Researcher: A tryptophan stands out at this site on the target, a glutathione S-transferase family protein from Alphaproteobacteria.

The target sequence is: MQARHCRTRRTCVAPGQGFHDGKISHARTRRLLPRKIKPPAGSGNHPGPSGIRGRLLICTYGPRNQQLTQDKTMLFYDADNPTPNVMPVRMFIHERDGLALDTTIISLAELENRGRNYRETVNRRGEVPALRGQDGQVITEIIAICEYLDEKATGGRSLIGDTPEHRAHVRMWTRRVDLEIAQPVVAWWRGSSDAEDFYMGYRTLAPEAQRFHRLLAEQGMNMLDEEMEARHYICGDKMMLADILLFGTMFTMSMTGAWINNPNRKNLAAWSERMRVSGSARAALTSLAGAKDSLA

The starting design, an 84-residue minibinder, is: MDFELKAALSFILMGFSKEARKLYKKAKKAKSFDEFMELFEELLEAIAEKNPDLAIEFGKEFDKEGPKDLEEAKKFLKEILKGL

Predicted starting complex, target first:
């Protein structure tokens, strides 16, 4: 099997072979190296033309030692636009210090996610986002991906909580806003005639339930608005996974659902503006491979 | 055009409004400036059905660029999403 990820800064080990096109693009996998993870030690301060090795250990032959482990890099399967499902993971990756991973783009415009190669080698459900972890297994679901990334990050502030109590609090809010707001918002859109060709039968669409899903989302947003009085973020004074998940979904869906942004929800509107102007939200509008071309 | 507005346009045109996507493609293939302007106005209306403020800002961006003929107008549509 051939993973064609090229190391223009991304991928697993070996001779730098790229994989990403056709249905699967030949665009190179890019290693995302956040500037915050450049260690000051050794090669960090004044790295010469250090090889962008790191990518494909396709032909790993040799002793089982730490060098093989160091060559296995996580690979994030991104989309070609900031959908409600990839936007939160992009934001998370930009917000979380201490992450290093490769990224590649799956073209939703060409339905590459529904193609045989993607479904057989990455995600049988044909959905994006997905993350191939260091052990080679693929993780899906926004929350699961982000929690895995948080635990893999070195240094920096956790976005999921660093004590049992803090993690429980963040998980409670993350699940609450996902189930009560984000999922109803997406379900509302799925009832639109615009969704029919996008899903190609991979999901059940319920046009007759659109109003119901909107009412559920509005109820969830009304409750959250009251609960956020005197708080800057959903979990308190810091941006956490709950904020990232909810904003990524609301921001993207509000582009076709103006009802999502109701200024009478004053606390949520203030929160939304705070999230919108954040560096991670602005960076996430571009694919992770393209983000390094924006101001570093 | 503001990068956030470009992202919103891309979102709508890539699949979140079938009508806007059809009109966008037709306008890129228009054969006269008059035909382009009719399609562009219909495109603005289709976008407004989903996002009225975006339609207004997109129209303002077109007027600001001020394409004077078909070639400039097609270039405007081709380039508006560049950089995403």
């Amino acid at each position: 099997m051939q993973a064609r990820h090229c190391r223009t800064r991304r991928t697993c080990v070996a001779p730098g072979q790229g994989f990403h096109d056709g249905k699967i693009s030949h665009a190179r996998t890019r290693r995302l190296l956040p500037r915050k993870i450049k260690p000051p030690a050794g090669s960090g301060n004044h790295p010469g033309p250090s090889g962008i090795r790191g990518r494909l250990l396709i032909c790993t032959y040799g002793p089982r030692n730490q060098q093989l482990t160091q060559d296995k890099t996580m690979l994030f399967y991104d989309a070609d636009n900031p959908t409600p499902n990839v936007m939160p993971v992009r934001m998370f990756i930009h917000e979380r210090d201490g992450l290093a991973l490769d990224t590649t783009i799956i073209s939703l415009a060409e339905l590459e996610n529904r193609g045989r190669n993607y479904r057989e080698t990455v995600n049988r459900r044909g959905e994006v986002p997905a993350l191939r972890g260091q052990d080679g297994q693929v993780i899906t679901e926004i929350i699961a991906i982000c929690e895995y990334l948080d635990e893999k990050a070195t240094g920096g502030r956790s976005l999921i909580g660093d004590t049992p109590e803090h993690r429980a609090h963040v998980r409670m809010w993350t699940r609450r806003v996902d189930l009560e707001i984000a999922q109803p918002v997406v379900a509302w859109w799925r009832g639109s005639s615009d969704a029919e060709d996008f899903y190609m039968g991979y999901r059940t669409l319920a046009p007759e339930a659109q109003r119901f899903h909107r009412l559920l989302a509005e109820q969830g947003m009304n409750m959250l608005d009251e609960e956020m009085e005197a708080r800057h973020y959903i979990c308190g004074d810091k941006m956490m996974l709950a904020d990232i998940l909810l904003f990524g979904t609301m921001f993207t869906m509000s582009m076709t659902g103006a009802w999502i942004n109701n200024p009478n929800r004053k606390n949520l509107a203030a929160w939304s503006e705070r999230m919108r102007v954040s560096g991670s939200a602005r960076a996430a509008l571009t694919s992770l491979a393209g983000a390094k071309d924006s101001l570093a | 055009m503001d990068f956030e507005l470009k992202a919103a346009l891309s979102f709508i045109l890539m699949g979140f409004s079938k009508e806007a996507r059809k009109l966008y493609k037709k306008a890129k293939k228009a054969k006269s400036f008059d035909e382009f302007m009719e399609l562009f106005e219909e495109l603005l209306e289709a976008i407004a059905e989903k996002n009225p403020d975006l339609a207004i800002e997109f129209g303002k961006e077109f007027d600001k660029e001020g394409p004077k003929d078909l070639e400039e107008a097609k270039k405007f549509l081709k380039e508006i999403l560049k950089g995403l």

How are its mutants judged?

Modeller: Structures and effects alike are computed, not measured, by comparing how predicted interfaces score.

Researcher: Take the binder substitutions F11→V and F16→N. F11, in helix 1, rests on target P84, T252, M253, M255 and T256, and F16, in the following loop, on that tryptophan, W189, plus M253 and T256.

Modeller: Predicted affinity is far lower than for the start, with no reliable placement on the target. Removing both rings probably leaves too little hydrophobic contact, though their effects can't be separated.

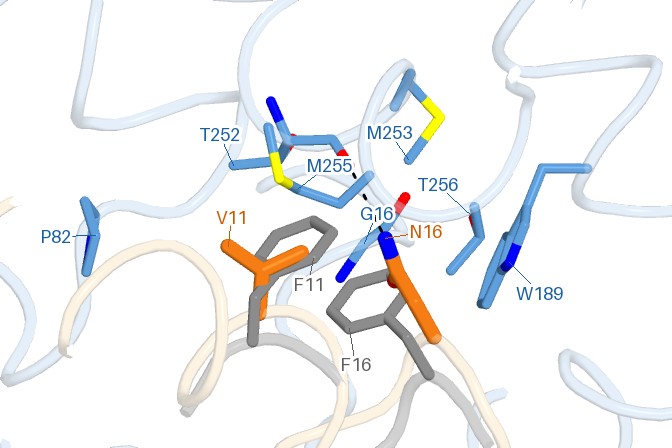
F11→V and F16→N near target W189, M253 and T256, with old side chains gray, new ones orange and target residues blue. Only one of the repeated predictions is pictured each time, with dashes for its possible hydrogen bonds; some don't hold up in repeat predictions, and the text doesn't count them.

Researcher: What about F3→L, A8→V and N51→D? In helix 1, F3 touches target L285 and A8 touches M255, while loop residue N51 hydrogen-bonds to the M255 backbone.

Modeller: This mutant scores below the start, and its position is uncertain. Valine may crowd M255, or aspartate may fail because it cannot donate a side-chain hydrogen bond.

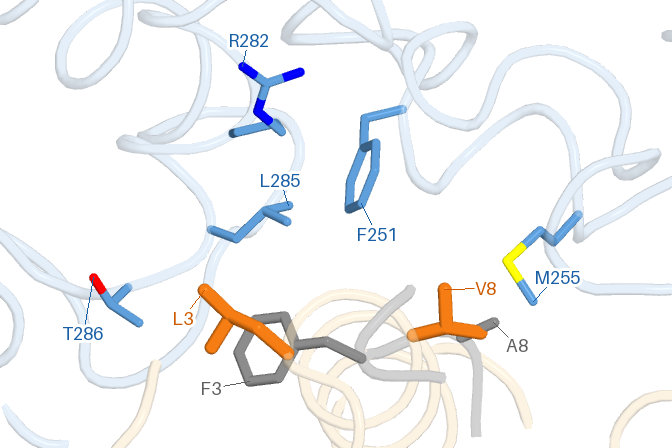
F3→L and A8→V beside target M255 and L285.

Researcher: Suppose A8→V comes with K18→E and N51→S. K18, in helix 2, forms a salt bridge with target D197 and hydrogen bonds with S193 and D194.

Modeller: The combination scores far below the start and finds no convincing pose. Glutamate facing an acidic patch is a plausible cause, though the other substitutions may contribute.

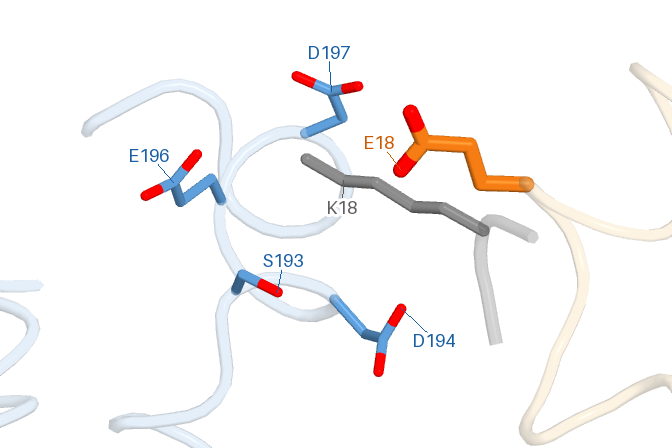
K18→E overlaid on the earlier pose, near target S193, D194, E196 and D197.

Researcher: And F16→Y with K50→E? F16 lies against W189, and K50, in helix 3, pairs with target D194 and touches T256.

Modeller: Predicted affinity is much lower, and the docking is unreliable. Reversing the charge probably turns attraction to D194 into repulsion, and tyrosine's hydroxyl may also fit poorly.

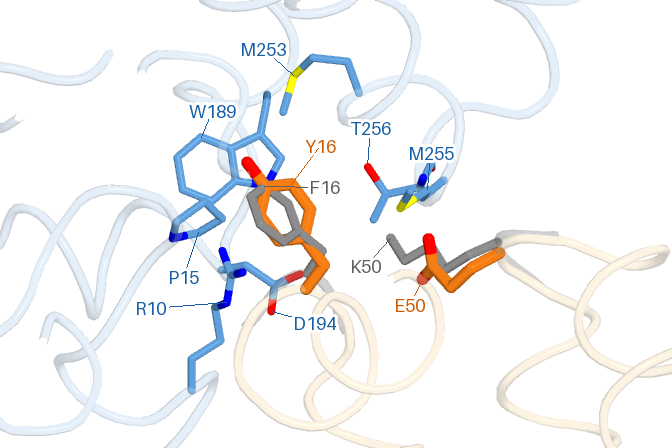
F16→Y and K50→E with target W189, D194 and T256.

Researcher: What if F16→Y is paired with N51→Y, replacing the residue bonded to the M255 backbone?

Modeller: That also scores far below the start, without a trustworthy pose. Both substitutions add bulk where there may be no room, but neither is isolated.

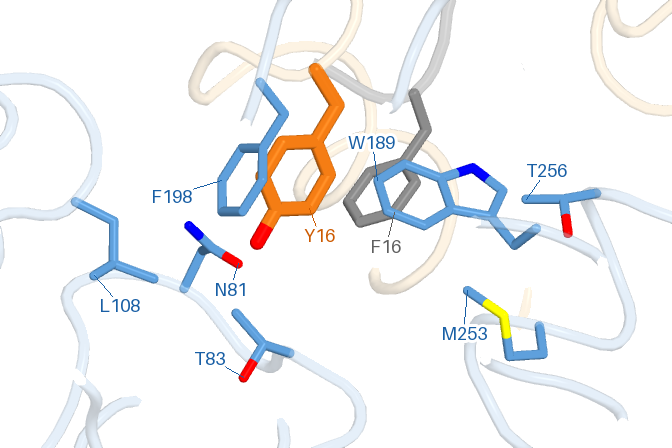
F16→Y near target W189, M253 and T256.

Researcher: Consider E4→D, A8→D and S17→N. E4, in helix 1, forms salt bridges with target R276 and R282, A8 sits against M255, and loop residue S17 grazes D194.

Modeller: The result is far lower predicted affinity and no settled arrangement. I suspect the charge placed against nonpolar M255, perhaps compounded by the shorter acid at position 4.

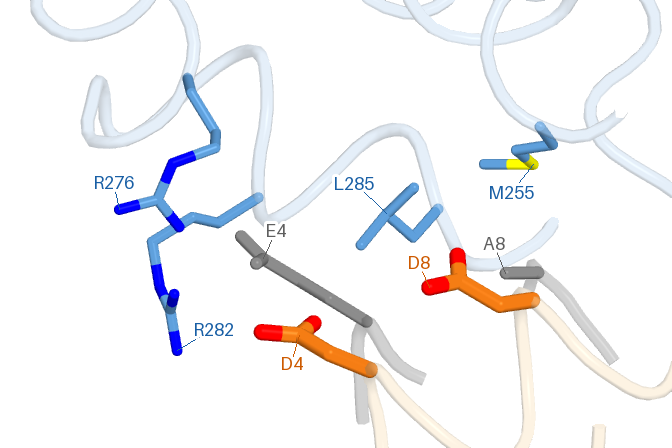
E4→D and A8→D overlaid on the earlier pose, with target M255, R276 and R282.

Researcher: How do F16→A and G83→N fare? F16 leans on W189, M253 and T256, while G83, near the binder's C-terminus, has no consistent target contact.

Modeller: The pair scores above the start and becomes the best design so far. A16 only brushes W189, D194 and T256, and N83 grazes T286. The binder shifts: E4 gains target F251, F11 gains T83 and I12 gains M255, while the F3–L285, F11–M255 and N51–M255 backbone contacts are lost. A small residue at 16 may let helix 1 settle better, although N83 could share the credit.

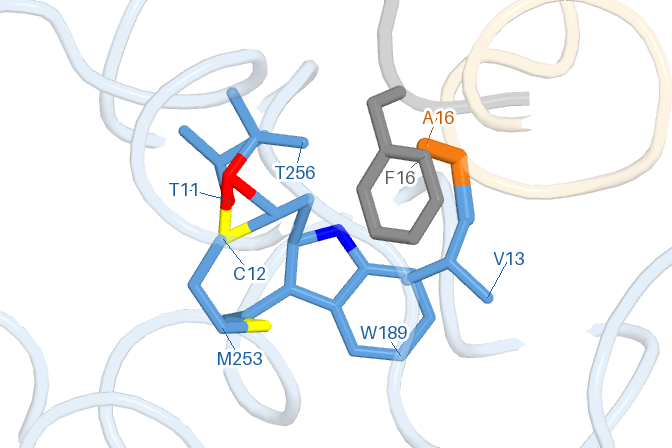
F16→A beside target W189, M253 and T256.

Researcher: On that background, what about L13→V, G15→P and E49→W? L13 in helix 1 and E49 in helix 3 make no lasting target contact, and G15, just past helix 1, skims target F19 and W189.

Modeller: This one scores far below the best design so far and cannot be placed with confidence. The contacts explain little. Proline may distort the turn, or the other changes may disturb the binder's fold.

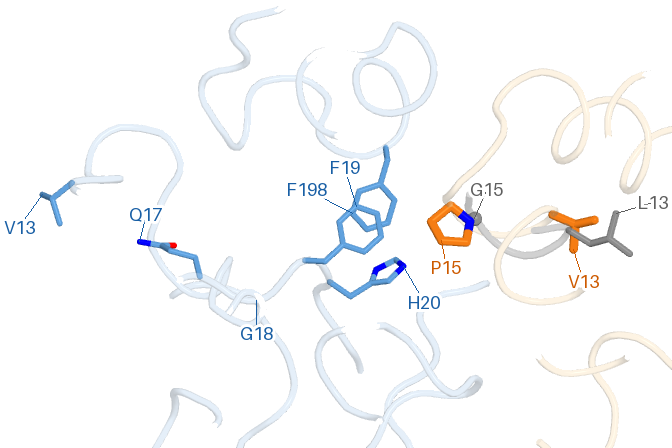
G15→P and L13→V near target Q17, G18, F19 and F198.

Researcher: Take F3→L, E4→N and M14→K, all in helix 1. F3 now touches target T286, E4 lies on F251 and pairs with R276, and M14 rests on N81.

Modeller: Predicted affinity is far lower. In a different pose, L3 meets L285, N4 keeps F251 but has no salt bridge, and K14 only grazes D80, N81 and A109. Losing both the charge pair and the methionine's packing probably costs the most.

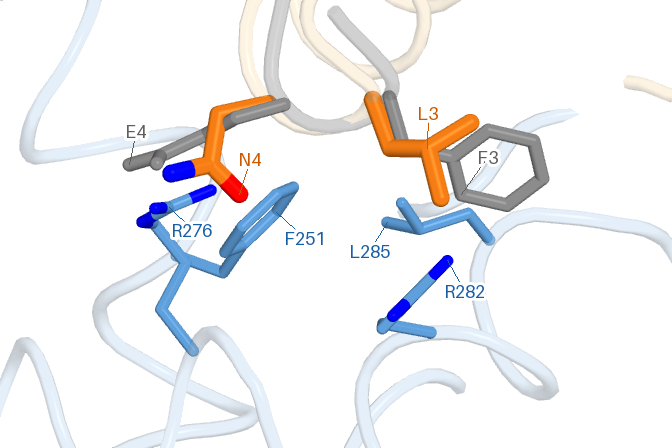
E4→N and F3→L near target F251, R276 and L285, with the old binder overlaid on the new pose.

Researcher: What does M14→L do alone, at that contact with N81?

Modeller: It scores far below the best design so far. L14 still touches N81, and the shifted pose even brings E4 against L285, so the contacts don't account for the drop. Methionine's flexible, unbranched shape may matter.

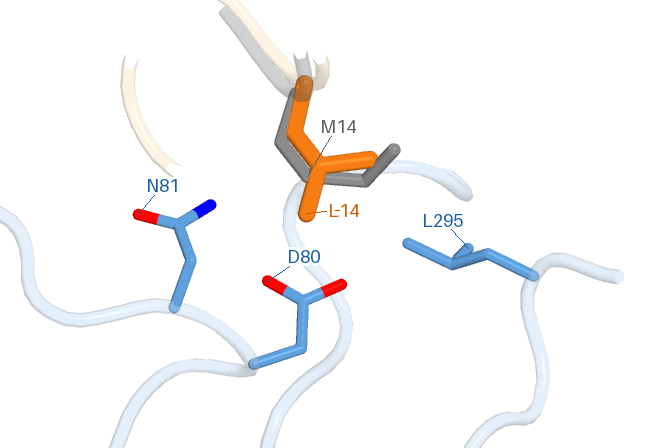
M14→L near target D80 and N81, with the old binder overlaid on the new pose.

Researcher: And L13→G with K18→Q? L13 has no regular target partner, while K18 bonds to S193 and D194 and pairs with D197.

Modeller: Much lower predicted affinity results, with no dependable pose. Glutamine gives up the positive charge by the acidic patch, and glycine may weaken helix 1, so either could be responsible.

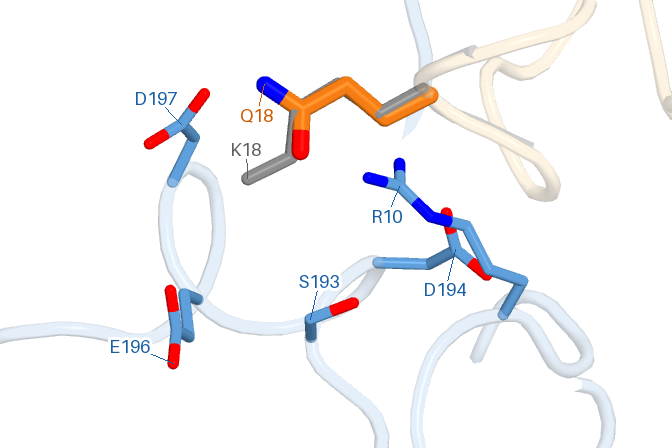
K18→Q overlaid on the earlier pose, beside target S193, D194 and D197.

Researcher: What about E4→D by itself, shortening the side chain that reaches F251 and R276?

Modeller: The mutant scores below the best design so far. D4 pairs with both R276 and R282 but leaves F251. As the binder shifts, F11 gains M253 and L84 bonds to target S287, while N51 loses M255 and a hydrogen bond to the S254 backbone. Glutamate's length seems to count as well as its charge.

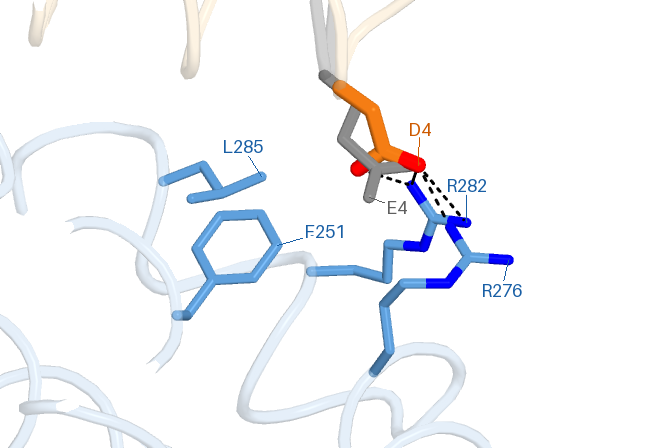
E4→D with target F251, R276 and R282.

Researcher: Consider A7→Y, where the helix 1 alanine touches target L285.

Modeller: Predicted affinity is higher, making this the best design so far. Y7 keeps L285, reaches P82, M87, F251 and T252, and hydrogen-bonds to T252. The pose adjusts, with S10 meeting P82, F11 trading T83 and P84 for M255, I12 leaving M255, and N51 regaining its M255 backbone bond. The ring probably fills a mostly nonpolar hollow that alanine leaves empty.

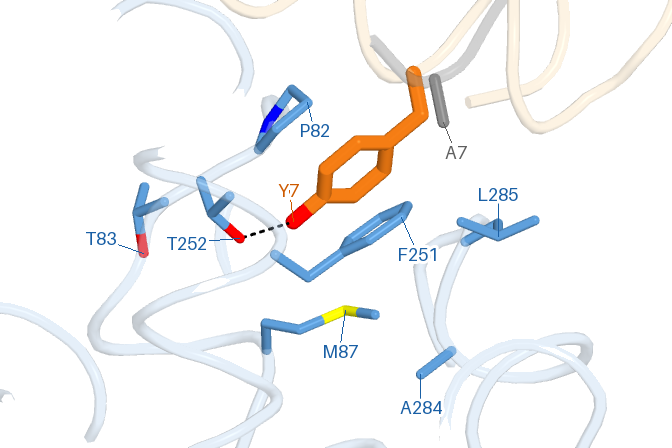
A7→Y among target P82, M87, F251, T252 and L285.

Researcher: With Y7 in place, what does F3→E do? F3 rests on target L285 and T286.

Modeller: Predicted affinity is essentially unchanged, so F3 stays. E3 still touches L285 in a shifted pose, but loses T286. The ring seems to contribute little at this edge.

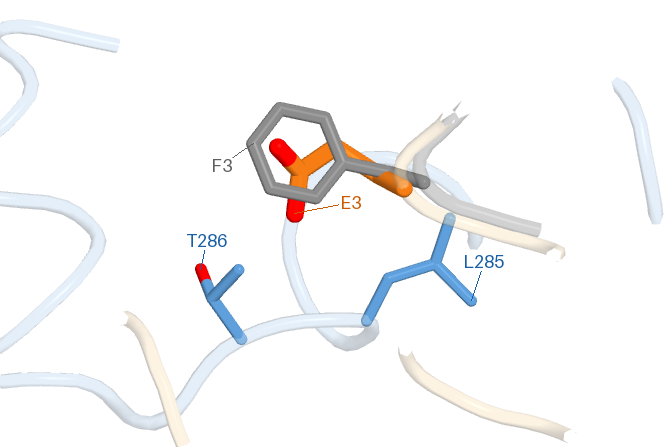
F3→E beside target L285 and T286.

Researcher: What about I12→L, G15→M and S17→N? I12 now just brushes target M255 and T256, G15 skims W189 and D194, and S17 grazes D194.

Modeller: Together they score above the best design so far and are kept. L12 settles on M255 and T256, M15 reaches T83, L108 and F198, and N17 still only grazes D194. With the shift, F11 regains P84, the A16 backbone hydrogen-bonds to W189, and R21 meets F198. The F11–T256 and K18–D197 packing goes, as does N51's bond to M255. Added hydrophobic contact from L12 and M15 is the likely benefit, though no substitution is isolated.

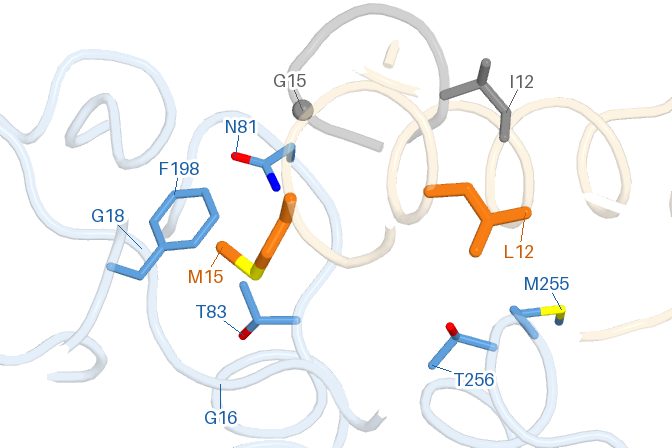
G15→M and I12→L near target T83, F198, M255 and T256.

Researcher: Which design is best overall?

Modeller: The one carrying A7→Y, I12→L, G15→M, F16→A, S17→N and G83→N. Its predicted affinity is far higher than the start's, and its interface is modelled with confidence.

Its sequence is: MDFELKYALSFLLMMANKEARKLYKKAKKAKSFDEFMELFEELLEAIAEKNPDLAIEFGKEFDKEGPKDLEEAKKFLKEILKNL

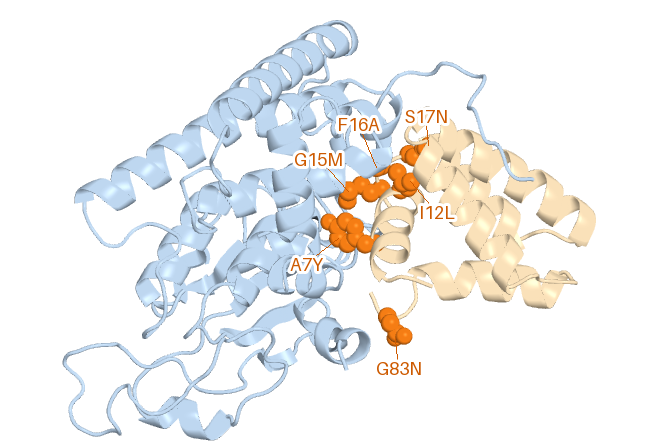
The final complex, with the target pale blue, the binder pale orange and side chains that differ from the start as orange spheres.

Researcher: So what does this target want from a binder?

Modeller: The predictions favor a largely hydrophobic face along helix 1 and the following loop. Binder Y7 fills the space by target M87 and F251 and bonds to T252, while F11 covers P82, T83, P84, T252 and M253. A8 and L12 lie on M255, M14 on N81, and M15 reaches L108 and F198. Beside W189, a small residue at 16 appears to suit, leaving the backbone to make a hydrogen bond.

Around that face, they favor complementary charges. Binder D2 pairs with target R282, and E4 with R276 and R282 while also covering F251. K18, R21 and K50 meet the acidic E196, D197 and D194, respectively. N51 bonds to the S254 backbone, and position 3 looks tolerant.

The clearest things to avoid are leucine at 14 and aspartate at 4, each of which lowers predicted affinity alone. The weaker warnings come from combined substitutions: shrinking F11, enlarging or charging A8, replacing L13 or N51, putting proline at 15 or tyrosine at 16, and removing the positive charge at 18 or 50.